Residue swaps in a minibinder against a single-stranded DNA-binding protein

The target is the single-stranded DNA-binding protein from Gammaproteobacteria, possibly one domain of it. Every structure and every outcome below is a structure prediction model's opinion of the interface, computed and never measured at the bench.

Target sequence: MNRNTVSTVRPKVSVMPWWRQSDPRRNEMSTLFSGTGNLGNAPDLKHVEVDGEQRPVADMRIFFDRRVKQEDGSFADGGGFWVTASIWGWRAEAAAKLLPKGARIFARGRLREETWEDDQGEQHTQLRLDADYLTVDLLCVDALTVRSKSDPVDDEESD

Starting binder sequence: MSEKIRKAIENMEEGAILLVERGYPSAESVFEEQGPYMLYYLKKMAESEEEKEEVKKEFERREEEFFKKVEEIKKRLAQ

Backbone model:
């Protein structure tokens, strides 16, 4: 439960540069989240400058469903919600290369609110997931090719 | 209106329609939950006030058509 009192934020901070909104203290207001859902789009790979370096990031919309099992073994829709998610680094490159629209995935990361001000001065909020882990649900995969052992990925990054 | 803007709207719709067809009818909430941000972002991509108005009108038209499609899919799946 956040003391999400963002009262330390000045009124009308919508004109604040994005890098001030990346203040490390923002992590103190985020919530750890994990869930399984379906991609609304194939992850969109971009490169963004952070501290003078270009870093890969992939954006995607995820629908996190709630399925309700019926007596006959089938599942009914129990609701759900959309979250815009970002993942960085080599996982971003892999996600953009491998995951199609509609893929069922497990995502883990931290939820945060993203606020913007519209043309009429009104503030709006959406949920955003800063993902640090993303993988496919095996029940939705017909075939899987695993990388050779001669191409080890023993560290999470090589930059 | 640029093709990039048009495709962005189509992408959002097609993703949600796909999920509704796959048995996730609550995915129809995409326009309520993500639509306002999408419209805001697309209007910033527009190069003129005339294009911003075109984007707004097209977004509204596609939202209307989207819900008609969802209703048809839900009726078909309920049988």
């Amino acid at each position: 439960m956040n003391r999400n009192t963002v009262s330390t934020v000045r009124p009308k901070v919508s004109v604040m540069p994005w890098w001030r909104q990346s203040d490390p203290r923002r992590n103190e207001m985020s919530t750890l989240f994990s869930g399984t859902g379906n991609l609304g789009n194939a992850p969109d790979l971009k490169h963004v400058e952070v501290d003078g370096e270009q870093r890969p990031v992939a954006d995607m919309r995820i629908f996190f469903d709630r399925r309700v099992k019926q007596e006959d073994g089938s599942f009914a829709d129990g609701g759900g919600f959309w979250v815009t998610a970002s993942i960085w680094g080599w996982r971003a490159e892999a996600a953009a290369k491998l995951l199609p629209k509609g893929a069922r995935i497990f995502a883990r990361g931290r939820l945060r609110e993203e606020t913007w001000e519209d043309d009429q001065g009104e503030q709006h909020t959406q949920l955003r997931l800063d993902a640090d882990y993303l993988t496919v649900d095996l029940l939705c995969v017909d075939a899987l090719t695993v990388r050779s052992k001669s191409d080890p990925v023993d560290d999470e990054e090589s930059d | 209106m640029s093709e990039k803007i048009r495709k962005a709207i189509e992408n959002m719709e097609e993703g949600a329609i796909l999920l509704v067809e796959r048995g996730y009818p609550s995915a129809e909430s995409v326009f309520e939950e993500q639509g306002p941000y999408m419209l805001y972002y697309l209007k910033k991509m527009a190069e003129s006030e005339e294009e911003k108005e075109e984007v707004k009108k097209e977004f509204e038209r596609r939202e209307e058509e989207f819900f008609k499609k969802v209703e048809e899919i839900k009726k078909r799946l309920a049988q």

Step 1. The first swap is A16V/Q34W, made on the starting design, which serves as the current lead. Engagement of the target by the A16V/Q34W variant is predicted to wane severely. In the lead, the binder's A16, on helix 1, rests against the target's W82, while Q34, on helix 2, lies against R61 and W82 and hydrogen-bonds to T84. In the variant neither new residue has a dependable placement. Both swaps add bulk, and tryptophan also gives up glutamine's amide, so crowding is a plausible cause, though the pair cannot be separated here. The lead stays as it was.

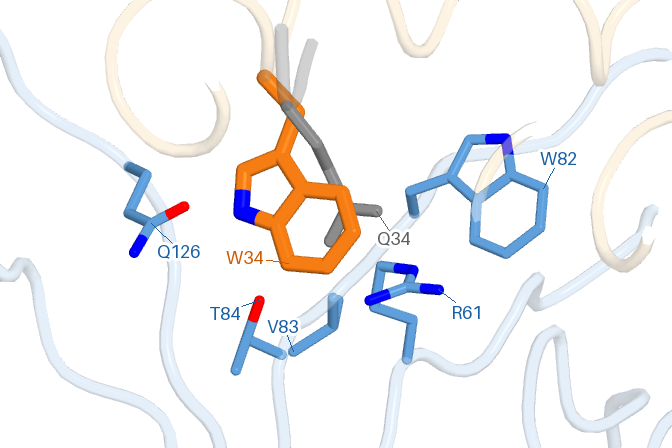
Close-up of Q34W laid onto the earlier design's pose, with the old side chain gray, the new one orange, and the target's R61, W82, V83, T84 and Q126 blue. Dashes in these pictures mark polar contacts in a single prediction; the text goes by what most predictions agree on, which may be fewer bonds.

Step 2. The next swap is V20L/K74R. Annotation for the binder: V20L/K74R is predicted to make it bind the target worse. V20 is on helix 1 and K74 on helix 3, and neither has a lasting contact with the target before or after the change. Both swaps are conservative, one greasy side chain for another and one positive charge for another. The contacts do not explain the decline. The lead is unchanged.

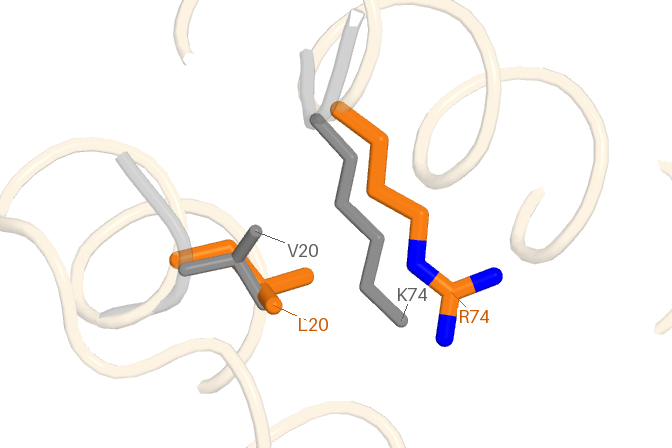
Close-up of V20L and K74R, with no target residue close enough to be drawn.

Step 3. Two helix 2 positions change together in E33K/Y37L. If E33K/Y37L is applied to the binder, binding is predicted to go down. In the lead, E33 lies against the target's F81 and W82, and its side chain hydrogen-bonds to the backbone of W82. K33 keeps only the packing on W82. L37 still covers W116 and Q126, as Y37 did, but without an aromatic ring or a hydroxyl. The lost hydrogen bond at position 33 may matter most, although the pairing leaves that open. The lead is kept.

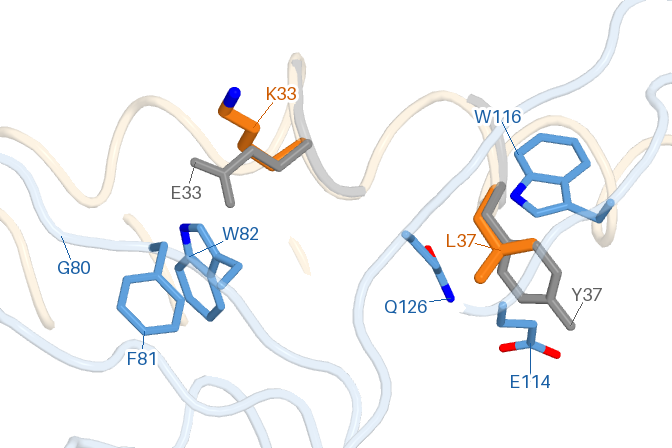
Close-up of Y37L and E33K, with the target's G80, F81, W82, E114, W116 and Q126.

Step 4. The swap is N11E/S26D. After N11E/S26D, the binder is predicted to show a large loss in affinity relative to the current lead. N11, on helix 1, makes only glancing contact with the target's G40, R61 and K101. S26, at the start of helix 2, hydrogen-bonds to D77 through both its backbone and its side chain, and sits against G79. Neither replacement is placed with any certainty. An acid at 26 would put a negative charge beside the target's own D77, a likely source of repulsion, but N11E is not ruled out as a contributor. The lead stands.

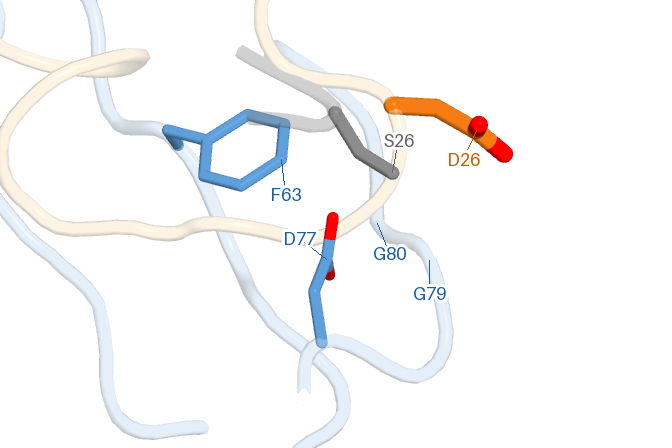
Close-up of S26D laid onto the earlier design's pose, with the target's F63, D77, G79 and G80.

Step 5. A single swap follows, A16K. Engagement of the target by the A16K variant is predicted to wane severely. The small A16 of helix 1 rests on the target's W82. K16 has no stable contact there, and the whole binder is modelled in a different pose. A long, charged side chain probably does not fit where a methyl group sat against an aromatic ring. The lead does not change.

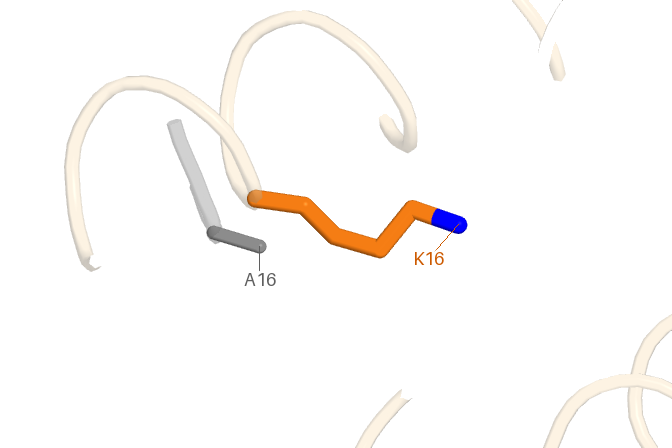
Close-up of A16K, with the old binder laid onto the new pose and no target residue close enough to be drawn.

Step 6. The swap is L18D/P25K. Annotation for the binder: L18D/P25K is predicted to make it bind the target no differently. On helix 1, L18 lies along the target's K101, and D18 replaces that packing with a salt bridge, as opposite charges allow. At the start of helix 2, P25 packs against D77, whereas K25 only grazes it. Elsewhere, S26 gains packing on F63. The new charge pairing may offset the weaker contact at 25. With no net gain, neither swap is carried forward.

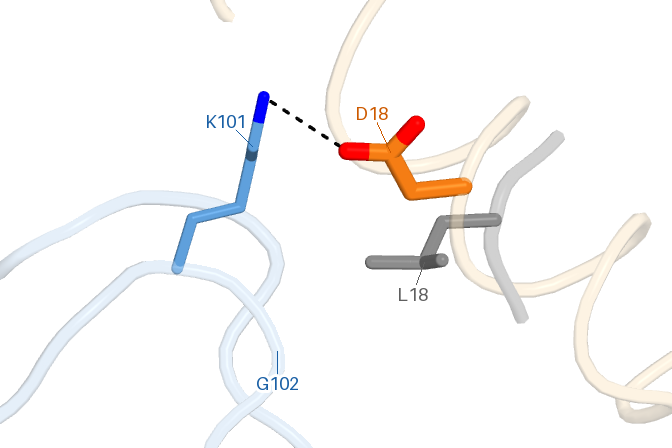
Close-up of L18D, with the target's K101 and G102.

Step 7. Two side chains are shortened in E14D/Q34N. If E14D/Q34N is applied to the binder, binding is predicted to go down steeply. On helix 1, D14 keeps the salt bridge E14 makes with the target's K101 and adds packing on it. On helix 2, N34 still touches R61 but loses W82 and the hydrogen bond to T84, bonding to Q126 instead. P36 gains packing on H124, while Y24 loses its packing on F63 and its hydrogen bond to R104. Asparagine has the same amide as glutamine on a shorter chain, so reach at 34 is the likelier problem, though E14D is not cleared. The lead remains.

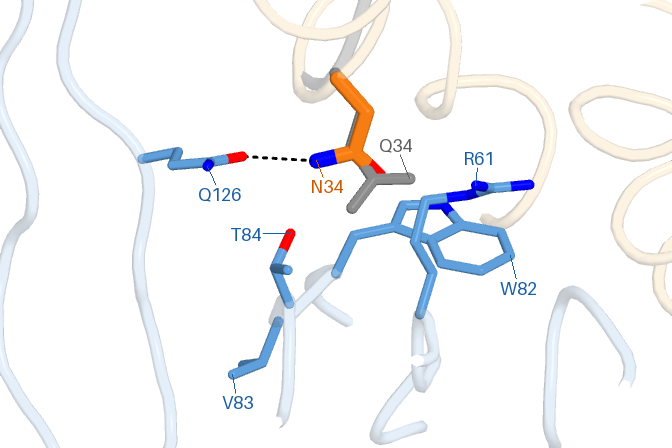
Close-up of Q34N, with the target's R61, W82, V83, T84 and Q126.

Step 8. Helix 1 takes both changes in M12Y/R22T. After M12Y/R22T, the binder is predicted to show a large loss in affinity relative to the current lead. M12 packs on the target's R61, and the side chain of R22 hydrogen-bonds to the backbone of G102. Neither Y12 nor T22 is reliably placed. Threonine is much shorter than arginine and may not reach G102, while tyrosine is a bulkier, more rigid group than methionine. Which change does the damage is unresolved at this step. The lead is retained.

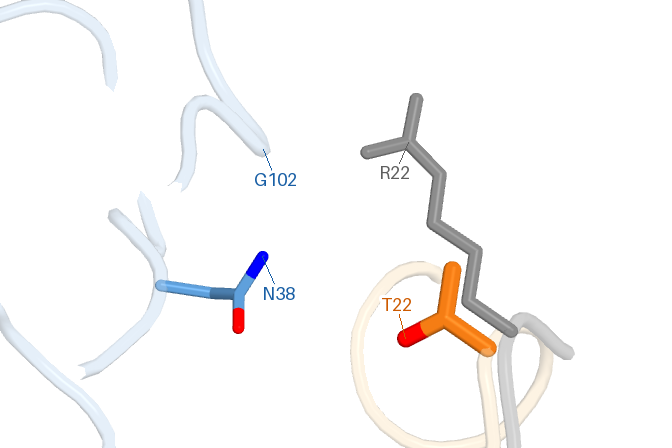
Close-up of R22T laid onto the earlier design's pose, with the target's N38 and G102.

Step 9. S26D is now tried alone. Engagement of the target by the S26D variant is predicted to wane severely. S26 contributes backbone and side-chain hydrogen bonds to the target's D77 and packing on G79, and D26 has no trustworthy position. This isolates the swap from N11E: the acid at 26 is enough for a large predicted loss, consistent with repulsion from D77. The lead is untouched.

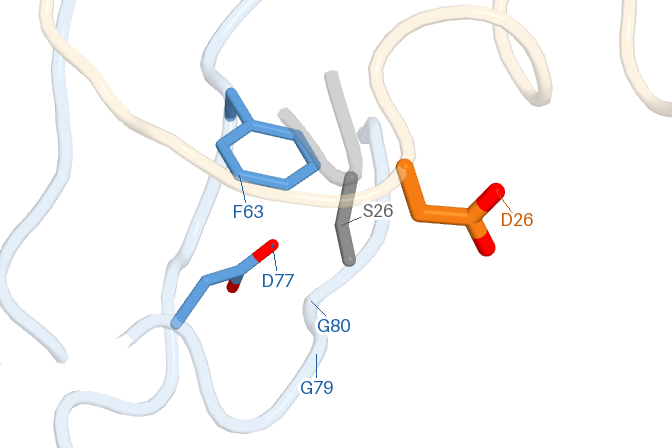
Close-up of S26D laid onto the earlier design's pose, with the target's F63, D77, G79 and G80.

Step 10. The swap is Q34R. Annotation for the binder: Q34R is predicted to make it bind the target far worse. Q34 sits mid-interface on helix 2, against the target's R61 and W82 and hydrogen-bonded to T84. The model cannot settle R34 there. Arginine is longer and brings a positive charge close to R61, so like charges probably repel. The lead holds.

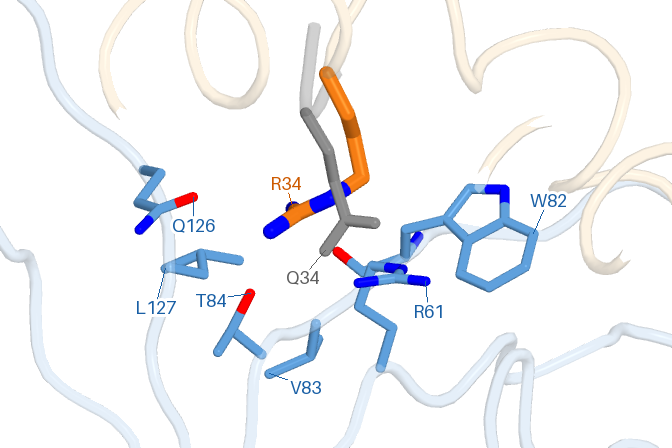
Close-up of Q34R laid onto the earlier design's pose, with the target's R61, W82, V83, T84, Q126 and L127.

Step 11. The swap is N11Y/Y24L. If N11Y/Y24L is applied to the binder, binding is predicted to go down steeply. N11, on helix 1, has only marginal contact with the target. Y24, in the loop between helices 1 and 2, packs on N38, F63, D65 and R67 and hydrogen-bonds to R67 and R104. Neither new residue is placed with assurance. Leucine can pack but cannot hydrogen-bond through its side chain, which may be costly at 24, though N11Y could share the blame. The lead is not replaced.

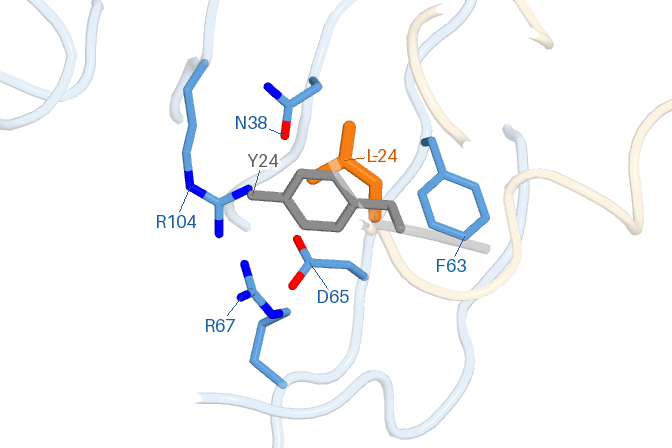
Close-up of Y24L laid onto the earlier design's pose, with the target's N38, F63, D65, R67 and R104.

Step 12. The swap is Y40W, on helix 2. After Y40W, the binder is predicted to show parity in affinity with the current lead. Y40 packs on the target's W116 and D118. W40 stays on W116, drops D118 and gains a side-chain hydrogen bond to the backbone of E117. One aromatic ring replaces another, which probably explains why little changes overall. The swap is not carried forward.

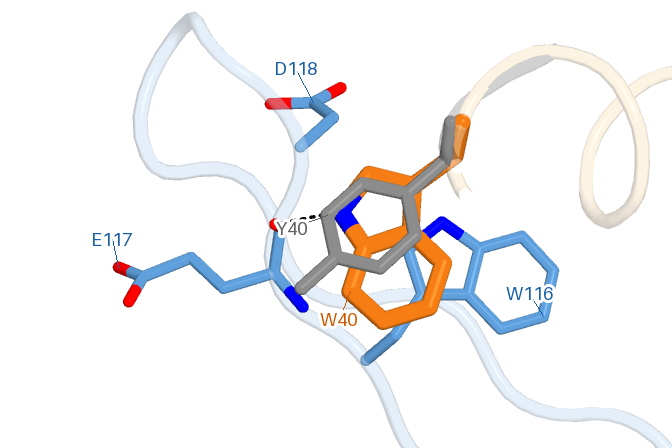
Close-up of Y40W, with the target's W116, E117 and D118.

Step 13. The swap is A16G/F67K. Engagement of the target by the A16G/F67K variant is predicted to intensify. On helix 1, G16 merely brushes the target's W82, where A16 packed. On helix 3, position 67 has no lasting target contact as either phenylalanine or lysine. Elsewhere, Y24 gains a hydrogen bond to N38 and S26 gains packing on F63. Removing the methyl group may let the binder sit slightly better, but F67K could equally contribute. Both swaps are carried forward, and this variant becomes the current lead.

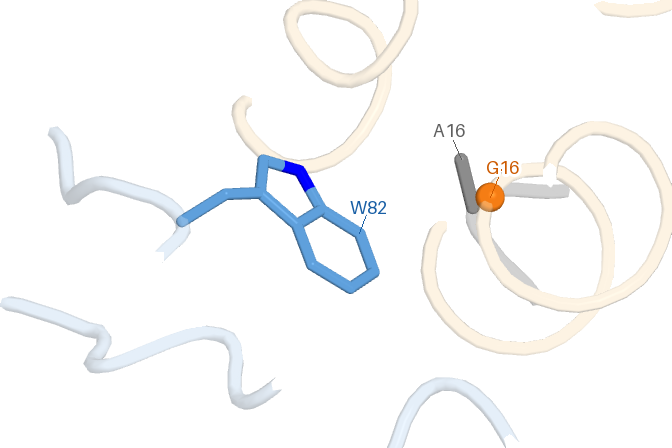
Close-up of A16G, with the target's W82.

Step 14. M12Y returns, this time alone and on the new lead. Annotation for the binder: M12Y is predicted to make it bind the target far worse. M12, on helix 1, packs on the target's R61, and Y12 has no dependable placement. The tyrosine therefore suffices for a large predicted loss without R22T. A flexible, unbranched side chain probably suits this spot better than a rigid ring. The lead keeps M12.

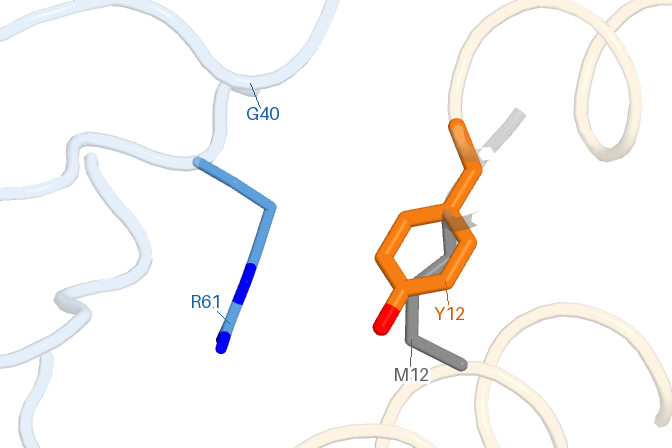
Close-up of M12Y, with the target's G40 and R61.

Step 15. The swap is P25L/Y40L, both on helix 2. If P25L/Y40L is applied to the binder, binding is predicted to go down steeply. P25 packs on the target's D77 and Y40 on W116, and neither leucine is placed with any confidence. Leucine at 40 removes the aromatic ring facing W116, a reasonable suspect, but this pair alone cannot exclude P25L. The lead is unaltered.

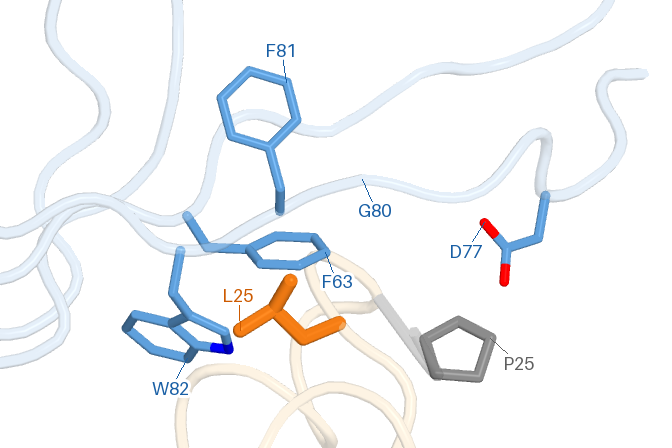
Close-up of P25L laid onto the earlier design's pose, with the target's F63, D77, G80, F81 and W82.

Step 16. The swap is Y40H. After Y40H, the binder is predicted to show a gain in affinity over the current lead. H40 packs on the target's W116, just as Y40 does. Around it, Q34 gains a side-chain hydrogen bond to the backbone of W82, P36 packs on W116 and Y37 packs on T84, while N11 loses a backbone hydrogen bond to R61. Histidine is a smaller aromatic ring than tyrosine, which may ease the neighbouring fit. Y40H is carried forward, joining A16G and F67K in the current lead.

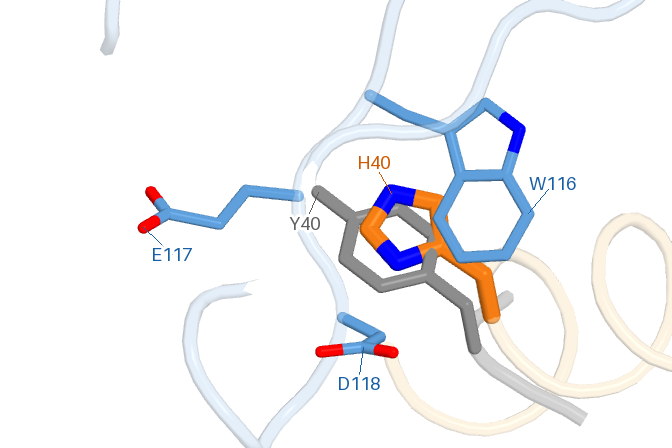
Close-up of Y40H, with the target's W116, E117 and D118.

Step 17. The swap is P25L/S26G, at the start of helix 2. Engagement of the target by the P25L/S26G variant is predicted to persist essentially unchanged. L25 only skims the target's D77, where P25 packs. S26 packs on F63 and G79 and hydrogen-bonds to D77, whereas G26 has slight contacts and no side chain to bond with. Y24 also loses its packing on R67. The contacts thin out, yet the prediction barely moves, and they do not say why. The lead stays.

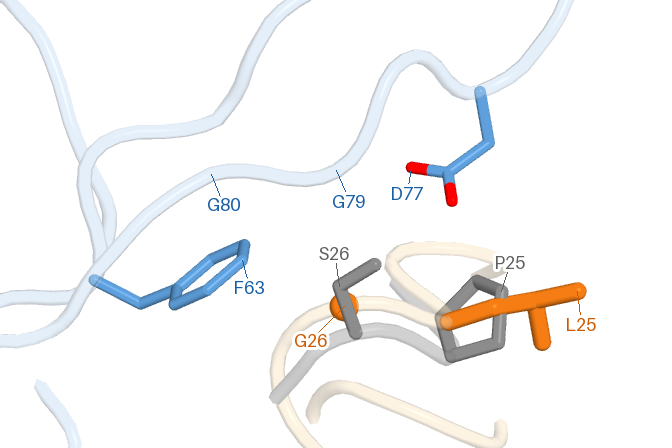
Close-up of S26G and P25L, with the target's F63, D77, G79 and G80.

The overall best is therefore the design from step 16, carrying A16G, F67K and Y40H, with predicted binding far better than the start.

Final binder sequence: MSEKIRKAIENMEEGGILLVERGYPSAESVFEEQGPYMLHYLKKMAESEEEKEEVKKEFERREEEFKKKVEEIKKRLAQ

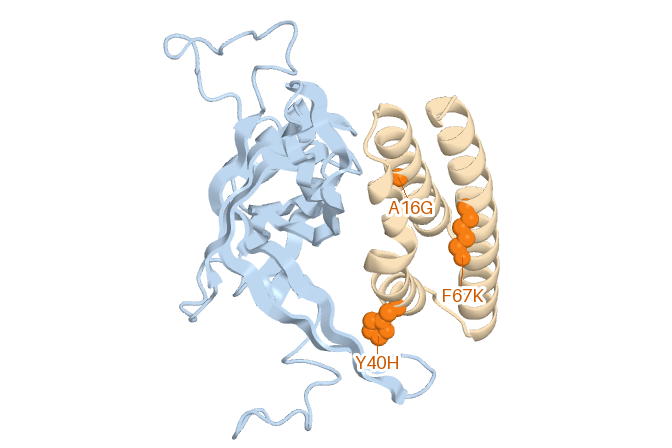
The whole final complex, with the target pale blue, the binder pale orange, and the side chains that differ from the start as orange spheres.

What the predictions favor is a binder whose first two helices and connecting loop carry the interface. On helix 1, position 16 should stay very small beside the target's W82, since valine (in a pair) and lysine (alone) both fare badly. Position 12 favors methionine over tyrosine against R61. Near K101, an acid at 14 forms a salt bridge, and position 18 seems to accept either leucine or aspartate. In the loop, Y24 both packs and hydrogen-bonds; its loss looks costly, but was tested only alongside N11Y.

On helix 2, position 34 favors glutamine, with its amide and its length: arginine fails alone, and tryptophan and asparagine fail in pairs. Position 26 should avoid aspartate beside D77, while serine works and glycine is tolerated in a pair. Position 33 probably favors glutamate, which bonds to the backbone of W82. Position 40 favors an aromatic ring over W116, histidine above tyrosine or tryptophan; leucine fares badly there, and P25L is a less likely culprit because it is tolerated beside S26G. Above all, avoid bulk at 16 and misplaced charge at 26 and 34.